Client: How does an antibody grip a site where a greasy, glycine-rich loop lies between charged arginines?

Consultant: It has to cover nonpolar side chains while offering partners to charges and exposed backbone. That is the problem posed by this FeoA-like domain-containing protein, a ferrous iron transporter component from a Planctomycetota bacterium. All structures and binding outcomes here are computed, not measured.

Client: The target sequence is: MSPSEPSLATLALNHRGIVREVVGNGAAADRLRELGLTRGTSVELLRQAPFGGPMIFSLRGYQLCLRPTEAAKVLVGLSTSPQ

The starting antibody Fv is: VH: EVQLVQSGAEVKKPGASVKVSCKASGYTIKDYLHYWVRQAPGQGLEWIGEIFPLDNDINFNEKFKSRATLTVDTSTSTAYLELSSLRSEDTAVYYCARSDDDGYWGQGTLVTVSS VL: DIQMTQSPSSLSASVGDRVTITCKASQNVLGYLAWFQQKPGKAPKGLIYSISNLQSGVPSRFSGSGSGTDFTLTISSLQPEDFATYYCQQSYDDPWTFGQGTKVEIK

Folding the sequences together gives this model.
Amino acid sequence: MSPSEPSLATLALNHRGIVREVVGNGAAADRLRELGLTRGTSVELLRQAPFGGPMIFSLRGYQLCLRPTEAAKVLVGLSTSPQ
Amino acid sequence: EVQLVQSGAEVKKPGASVKVSCKASGYTIKDYLHYWVRQAPGQGLEWIGEIFPLDNDINFNEKFKSRATLTVDTSTSTAYLELSSLRSEDTAVYYCARSDDDGYWGQGTLVTVSS
Amino acid sequence: DIQMTQSPSSLSASVGDRVTITCKASQNVLGYLAWFQQKPGKAPKGLIYSISNLQSGVPSRFSGSGSGTDFTLTISSLQPEDFATYYCQQSYDDPWTFGQGTKVEIK
């Protein structure tokens, strides 16, 4: 089932998302915001290991490794393919 | 060509430790996540943990966390799994694997724990 | 831990048969689902990643489908070299977990 707010965890390789929000109010969510995952930030998925491993994202010239469960907390808007 | 070659079979007594090596060739070992899986005789696959040397990121299955050590020696291009306080149920084939687009695996190392 | 449950545990089929193997996750794995093939005495080999993407070099008779918690591996026309044990695996959350395996025997 995909009720499906898009997140960084569901972003396709080499596609961009625009951050809408980081879900949650705990230390993990605060850390994601401190890493620059804030509303309006453009984020691109650069690498995803097909059989498991961290995802590597690009934002504003920096690279960031996130585990899938971390990436799932970062909701994104549909930025490039509305139709 | 990318290759992962593991050390040879080992026989250990309960309470001992074992250190399995996984020599990588054809790539820069620190740039890739490596993980370890074991398979007891006639059983399925069990994930032990992973190491990503570039970020110094090491994660373990909680089952092994107190007894397992993962390291990478970049000067010899070798990943290591060390498992201490061995028991007979640790008898298994231990595999190293590189997680990437092609999914390379070592050939496996049989560790037998018997009194 | 996310539990992965495969069905059936084993099956026998003839060359040319269509074979399906199912895998259920105890929670949504957001598409972080892979299938592996293991022949006796060999390391596992990756077949399919992200539910349905064929690994390079894998024959097109293999396909994957599913979503959320329910996944299927299909072999459209079984060949003699497909005798193996098949595992599903999730890589969404640590520890990564495998199904218990499905042994496929060719009559």
């Amino acid at each position: 089932m995909s009720p499906s707010e898009p997140s960084l965890a569901t972003l396709a390789l080499n596609h961009r998302g625009i951050v809408r929000e980081v879900v949650g109010n705990g230390a993990a969510a605060d850390r994601l915001r401190e890493l620059g995952l804030t509303r309006g930030t453009s984020v691109e998925l650069l690498r995803q290991a097909p059989f498991g491993g961290p995802m590597i994202f690009s934002l504003r010239g920096y690279q960031l490794c996130l585990r899938p469960t971390e990436a799932a907390k970062v909701l994104v808007g549909l930025s490039t393919s509305p139709q | 060509e990318v290759q992962l070659v593991q050390s040879g079979a080992e026989v250990k007594k309960p309470g001992a430790s074992v250190k399995v090596s996984c020599k990588a060739s054809g790539y820069t070992i620190k740039d890739y996540l490596h993980y370890w899986v074991r398979q007891a005789p006639g059983q399925g696959l069990e994930w032990i943990g992973e190491i990503f040397p570039l970020d110094n990121d090491i994660n373990f299955n909680e089952k092994f966390k107190s007894r397992a050590t993962l390291t990478v020696d970049t000067s010899t291009s070798t990943a290591y799994l060390e498992l201490s306080s061995l028991r007979s149920e640790d008898t298994a084939v231990y595999y190293c694997a590189r997680s990437d687009d092609d999914g390379y695996w070592g050939q496996g190392t049989l560790v037998t724990v018997s009194s | 831990d996310i539990q992965m449950t495969q069905s059936p545990s084993s099956l026998s089929a003839s060359v040319g048969d269509r074979v399906t193997i199912t895998c259920k996750a105890s929670q949504n794995v957001l598409g972080y689902l892979a299938w592996f093939q293991q022949k006796p005495g060999k390391a596992p080999k990756g077949l399919i990643y992200s539910i349905s993407n064929l690994q390079s070099g894998v024959p097109s008779r293999f396909s994957g489908s599913g979503s959320g918690t329910d996944f299927t591996l299909t072999i459209s026309s079984l060949q003699p070299e497909d005798f193996a044990t098949y595992y599903c695996q999730q890589s969404y959350d640590d520890p990564w977990t495998f199904g218990q395996g499905t042994k496929v025997e060719i009559k």

Consultant: H: and L: mark the antibody's heavy and light chains, each numbered sequentially, and unprefixed residues are the target's. Each variant is compared with the template, the best design so far.

Client: What happens with H: aspartate 100 to valine plus L: tyrosine 49 to isoleucine?

Consultant: The pair is predicted to impair binding severely. In the template, H:Asp100 of CDR-H3 only grazes the target around Arg47, while framework L:Tyr49 rests against Pro50 and Phe51. The variant has no reliable pose. Losing that aromatic cover may hurt, but the two effects cannot be separated.

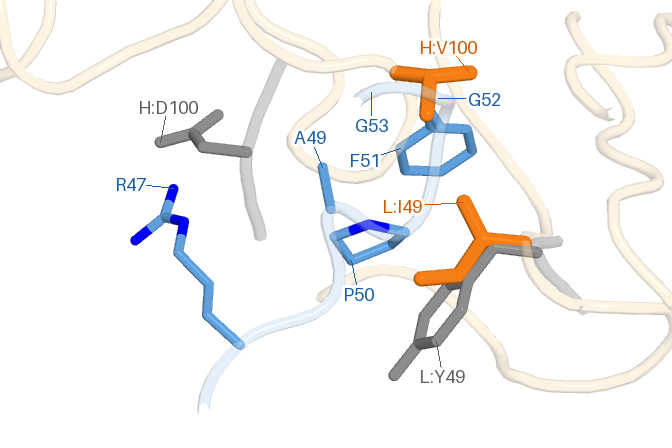
H: aspartate 100 to valine and L: tyrosine 49 to isoleucine, overlaid on the template's pose near Arg47, Pro50 and Phe51, with old side chains gray, new ones orange and target residues blue. These views use one predicted model apiece and draw its polar contacts as dashes; the discussion ignores those that don't recur across predictions.

Client: And L: aspartate 94 to phenylalanine?

Consultant: This is predicted to impair binding greatly. L:Asp94 in CDR-L3 forms a salt bridge with Arg67, which phenylalanine cannot do. That loss plausibly explains why no dependable pose emerges.

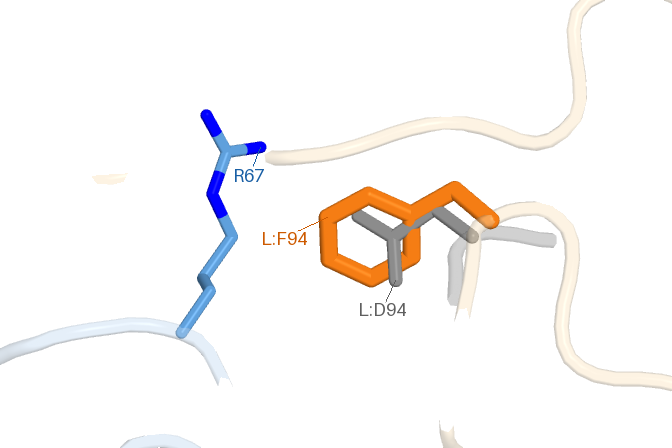
L: aspartate 94 to phenylalanine beside Arg67, overlaid on the template's pose.

Client: Next door, L: aspartate 93 to glutamine?

Consultant: Predicted binding is badly impaired. L:Asp93 lies against Thr69, and with the longer, neutral glutamine the antibody's placement becomes uncertain.

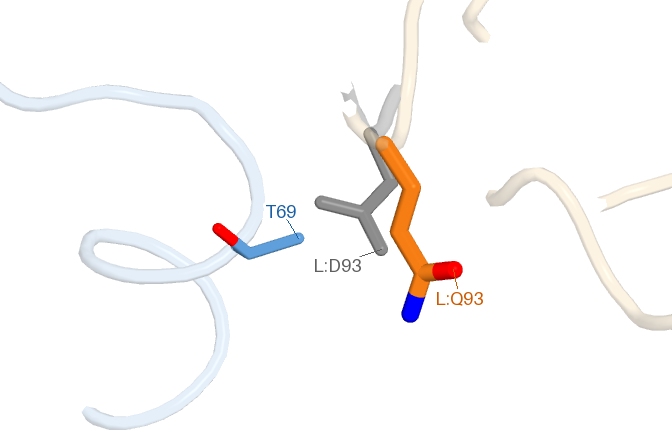
L: aspartate 93 to glutamine near Thr69, overlaid on the template's pose.

Client: What about L: aspartate 93 to asparagine?

Consultant: It is predicted to impair binding too, though less drastically, again without a trustworthy pose. Asparagine keeps roughly aspartate's shape, so both charge and size may matter here. The Thr69 contact alone does not explain it.

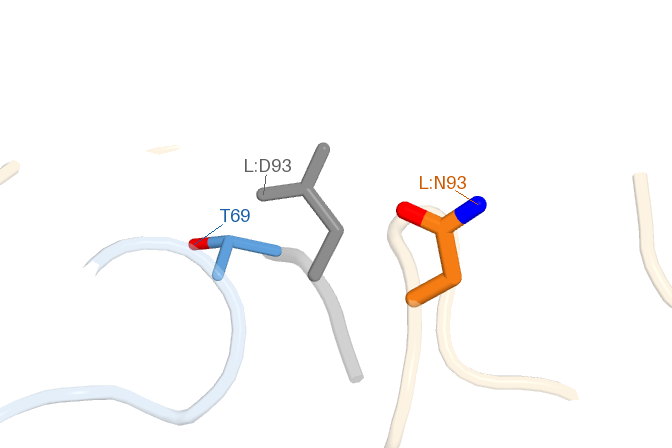
L: aspartate 93 to asparagine near Thr69.

Client: How does L: glutamine 55 to tryptophan fare?

Consultant: It is expected to impair binding sharply. L:Gln55 in CDR-L2 helps enclose Phe51, along with framework residues. The variant finds no convincing pose, perhaps because tryptophan takes space that the target's ring needs.

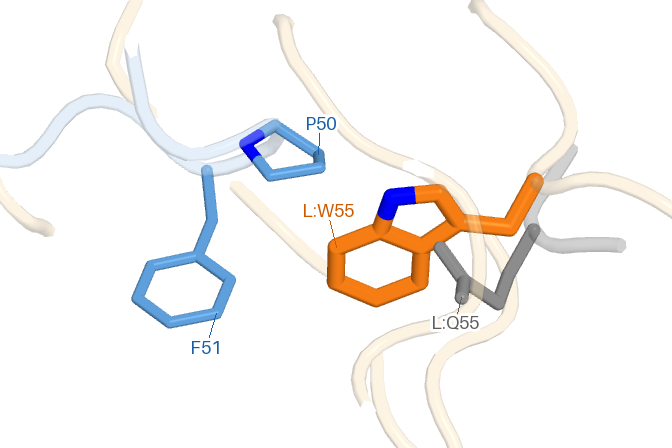
L: glutamine 55 to tryptophan near Pro50 and Phe51.

Client: And L: tyrosine 32 to leucine?

Consultant: Here the prediction is a large impairment. L:Tyr32 in CDR-L1 hydrogen-bonds to the Ala9 backbone and lies against Met55 and Pro68. Leucine has neither hydroxyl nor flat ring, which may be why no clear pose remains.

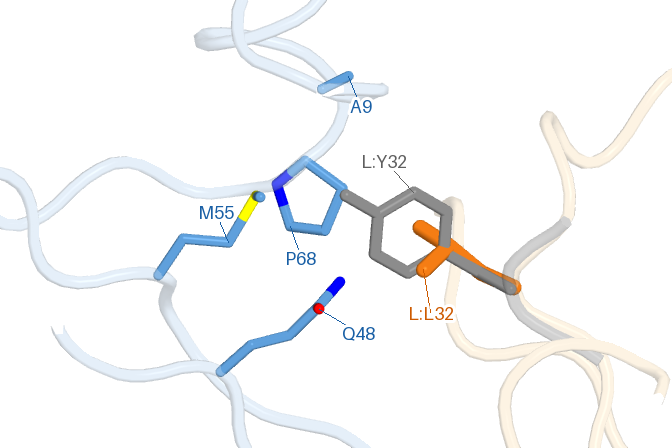
L: tyrosine 32 to leucine near Ala9, Met55 and Pro68, overlaid on the template's pose.

Client: What does H: aspartate 55 to phenylalanine do?

Consultant: It is predicted to improve binding, and it becomes the template. In CDR-H2, the aspartate hardly reaches Cys65, whereas phenylalanine settles against both Ile56 and Cys65. A ring probably suits this nonpolar strand surface better than a charge does. Elsewhere, L:Gln89 gains a hydrogen bond to the Phe51 backbone.

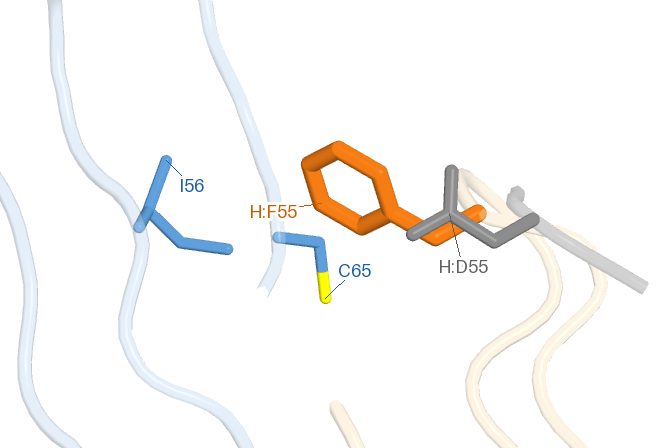
H: aspartate 55 to phenylalanine near Ile56 and Cys65.

Client: On that template, L: glutamine 89 to tryptophan?

Consultant: That is predicted to impair binding heavily, leaving the pose unresolved. It removes the CDR-L3 amide that bonds to the Phe51 backbone. The starting design docks without that bond, so crowding probably contributes too.

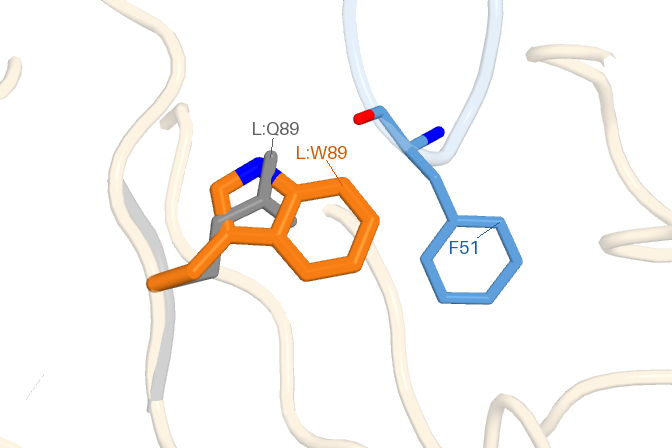
L: glutamine 89 to tryptophan near Phe51, overlaid on the template's pose.

Client: What about H: glycine 103 to leucine with L: tyrosine 92 to glutamine?

Consultant: Together they are predicted to impair binding. In CDR-H3, leucine presses on Phe51, which glycine only brushes. In CDR-L3, tyrosine's packing against Pro68, Thr69 and Ala72 gives way to a backbone hydrogen bond with Thr69. H:Ser99 shifts its bond from Gly52 to Pro50 and H:Phe52 reaches Cys65, but the bonds from H:Asp31 to Arg47 and L:Gln89 to Phe51 disappear. Either substitution could be responsible.

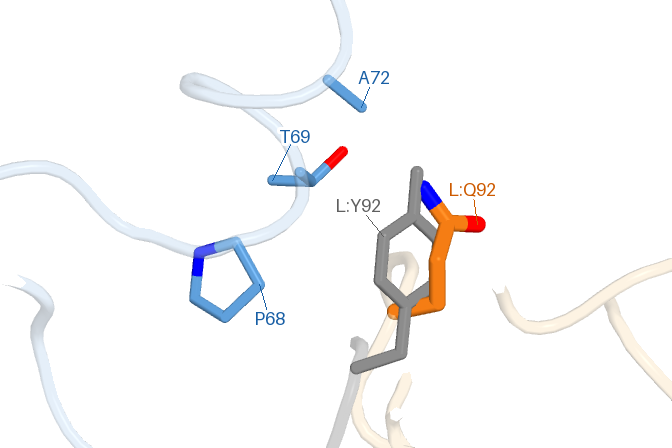
L: tyrosine 92 to glutamine near Pro68, Thr69 and Ala72.

Client: And H: aspartate 100 to glutamate?

Consultant: Predicted binding is essentially unchanged, so aspartate stays. In the current template it already forms a salt bridge with Arg47. Glutamate keeps that bridge and also touches Ala49, apparently to little effect.

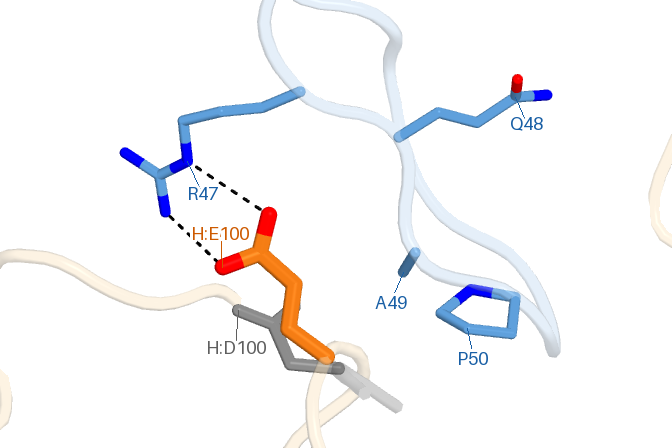
H: aspartate 100 to glutamate near Arg47 and Ala49.

Client: What of L: tyrosine 92 to alanine, alone?

Consultant: It is predicted to impair binding markedly, with no reliable pose. A methyl group presumably cannot replace the ring spanning Pro68, Thr69 and Ala72 on the target's short helix.

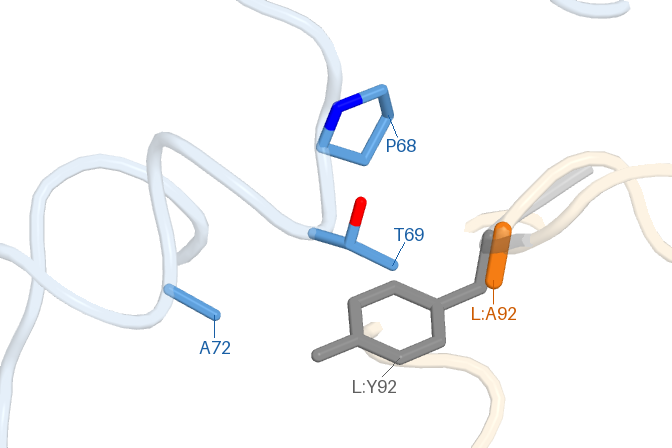
L: tyrosine 92 to alanine near Pro68, Thr69 and Ala72, overlaid on the template's pose.

Client: How does L: tyrosine 32 to leucine behave with H:Phe55 present?

Consultant: Once more, it is predicted to impair binding severely. The pose is again uncertain, so the added heavy-chain packing seems unable to replace tyrosine's hold on Ala9, Met55 and Pro68.

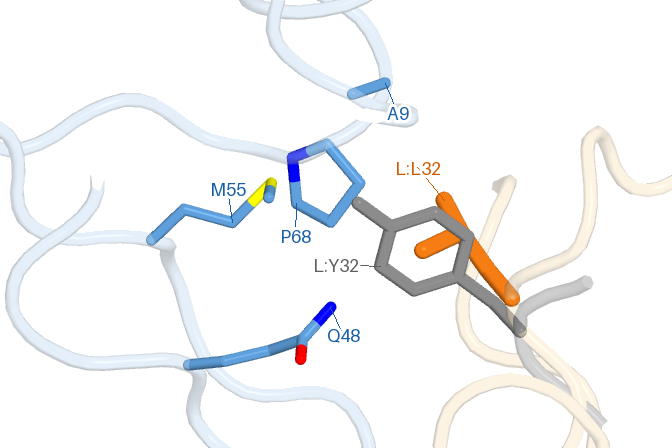
L: tyrosine 32 to leucine near Ala9, Met55 and Pro68.

Client: And L: serine 91 to arginine?

Consultant: A large impairment is predicted. This small CDR-L3 residue just skims Phe51, Gly52 and Pro68. Arginine yields no credible pose, probably because a long, charged side chain fits poorly beside the loop. Sparse contact need not mean spare room.

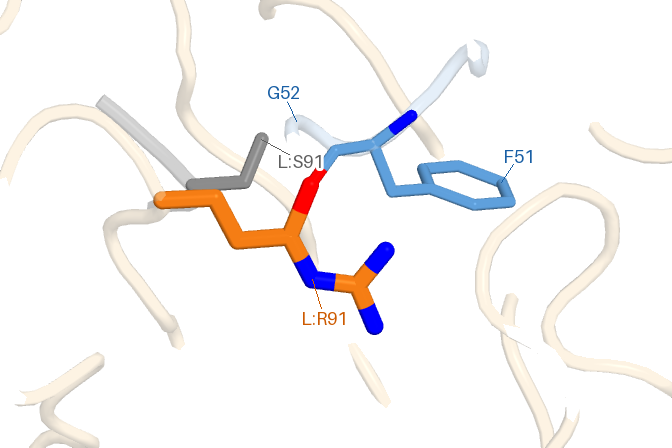
L: serine 91 to arginine near Phe51 and Gly52.

Client: What about L: tyrosine 32 to glutamate with L: glutamine 89 to asparagine?

Consultant: The combination is expected to impair binding greatly, and its pose is undefined. Glutamate puts a charge where the ring meets Met55 and Pro68, while the shorter asparagine may not reach the Phe51 backbone. Their separate costs are unknown.

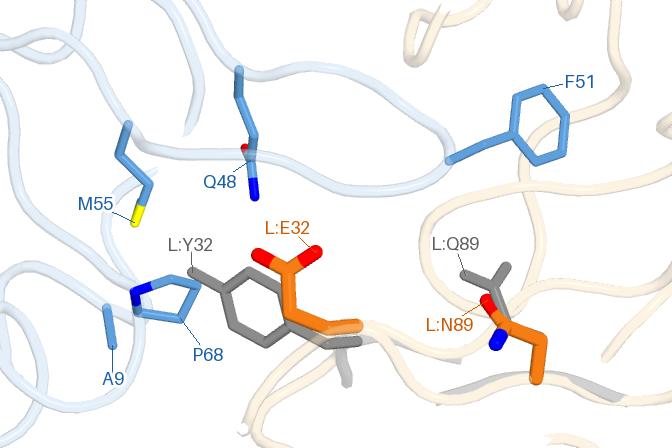
L: tyrosine 32 to glutamate and L: glutamine 89 to asparagine near Ala9, Phe51, Met55 and Pro68, overlaid on the template's pose.

Client: And H: leucine 33 to valine?

Consultant: This is predicted to improve binding greatly, making it the new template. In CDR-H1, leucine rests on Pro54, whereas valine meets Ala49 and Gly53. Meanwhile H:Asp57 comes against Pro54 and Cys65, and H:Phe55 reaches Gln63. The smaller side chain may let the heavy chain sit closer.

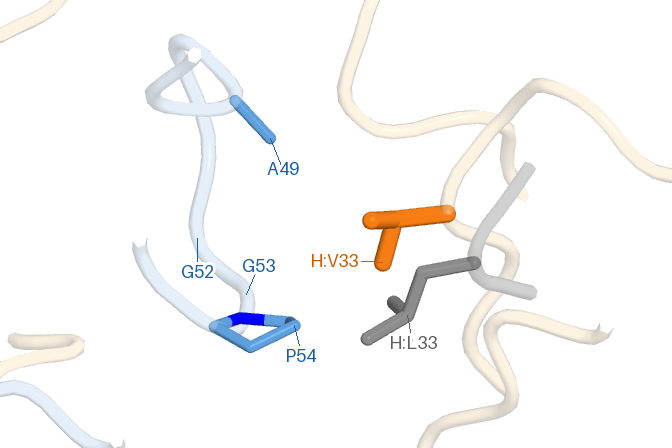
H: leucine 33 to valine near Ala49, Gly53 and Pro54.

Client: What about H: leucine 54 to glutamate with L: glycine 31 to lysine?

Consultant: They are predicted to improve binding, and both are kept. In CDR-H2, leucine scarcely contacts Arg47, but glutamate forms a salt bridge with it. In CDR-L1, glycine has no lasting contact, while lysine hydrogen-bonds to Gln48 and the Leu11 backbone. Both plausibly help, though neither is tested alone.

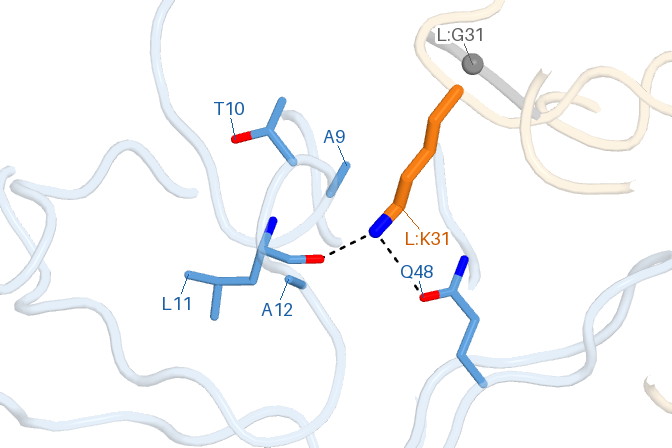
L: glycine 31 to lysine near Leu11 and Gln48.

Client: Which design is best overall?

Consultant: The one carrying H:Val33, H:Glu54, H:Phe55 and L:Lys31. Its modelled interface is confident, and it is predicted to bind far better than the start.

Its sequence is: VH: EVQLVQSGAEVKKPGASVKVSCKASGYTIKDYVHYWVRQAPGQGLEWIGEIFPEFNDINFNEKFKSRATLTVDTSTSTAYLELSSLRSEDTAVYYCARSDDDGYWGQGTLVTVSS VL: DIQMTQSPSSLSASVGDRVTITCKASQNVLKYLAWFQQKPGKAPKGLIYSISNLQSGVPSRFSGSGSGTDFTLTISSLQPEDFATYYCQQSYDDPWTFGQGTKVEIK

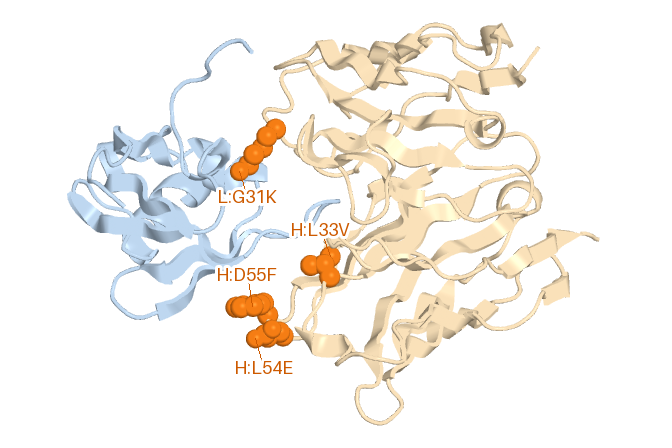
The whole final complex, with the target pale blue, the antibody pale orange and the substituted side chains as orange spheres.

Client: So what does this target want from a binder?

Consultant: The predictions favor a pocket for Phe51, lined by L:Ala34, L:Phe36, L:Tyr49 and L:Gln55, with L:Gln89 and H:Ser99 bonding to the loop's backbone and L:Trp96 covering its glycines. Beside that loop, they prefer compact H:Val33.

Aromatic rings suit the surrounding patches: L:Tyr32 on Met55 and Pro68, L:Tyr92 on the short helix, and H:Phe55 on Ile56 and Cys65. Acids suit the arginines, with H:Glu50, H:Asp57 and L:Asp94 at Arg67, and H:Glu54 at Arg47. L:Lys31 supplies a long hydrogen-bond donor, although its benefit is seen only together with H:Glu54.

The predictions argue against removing the rings of L:Tyr32 or L:Tyr92, neutralizing L:Asp93 or L:Asp94, and putting bulky side chains in place of L:Gln55, L:Gln89 or L:Ser91 around Phe51.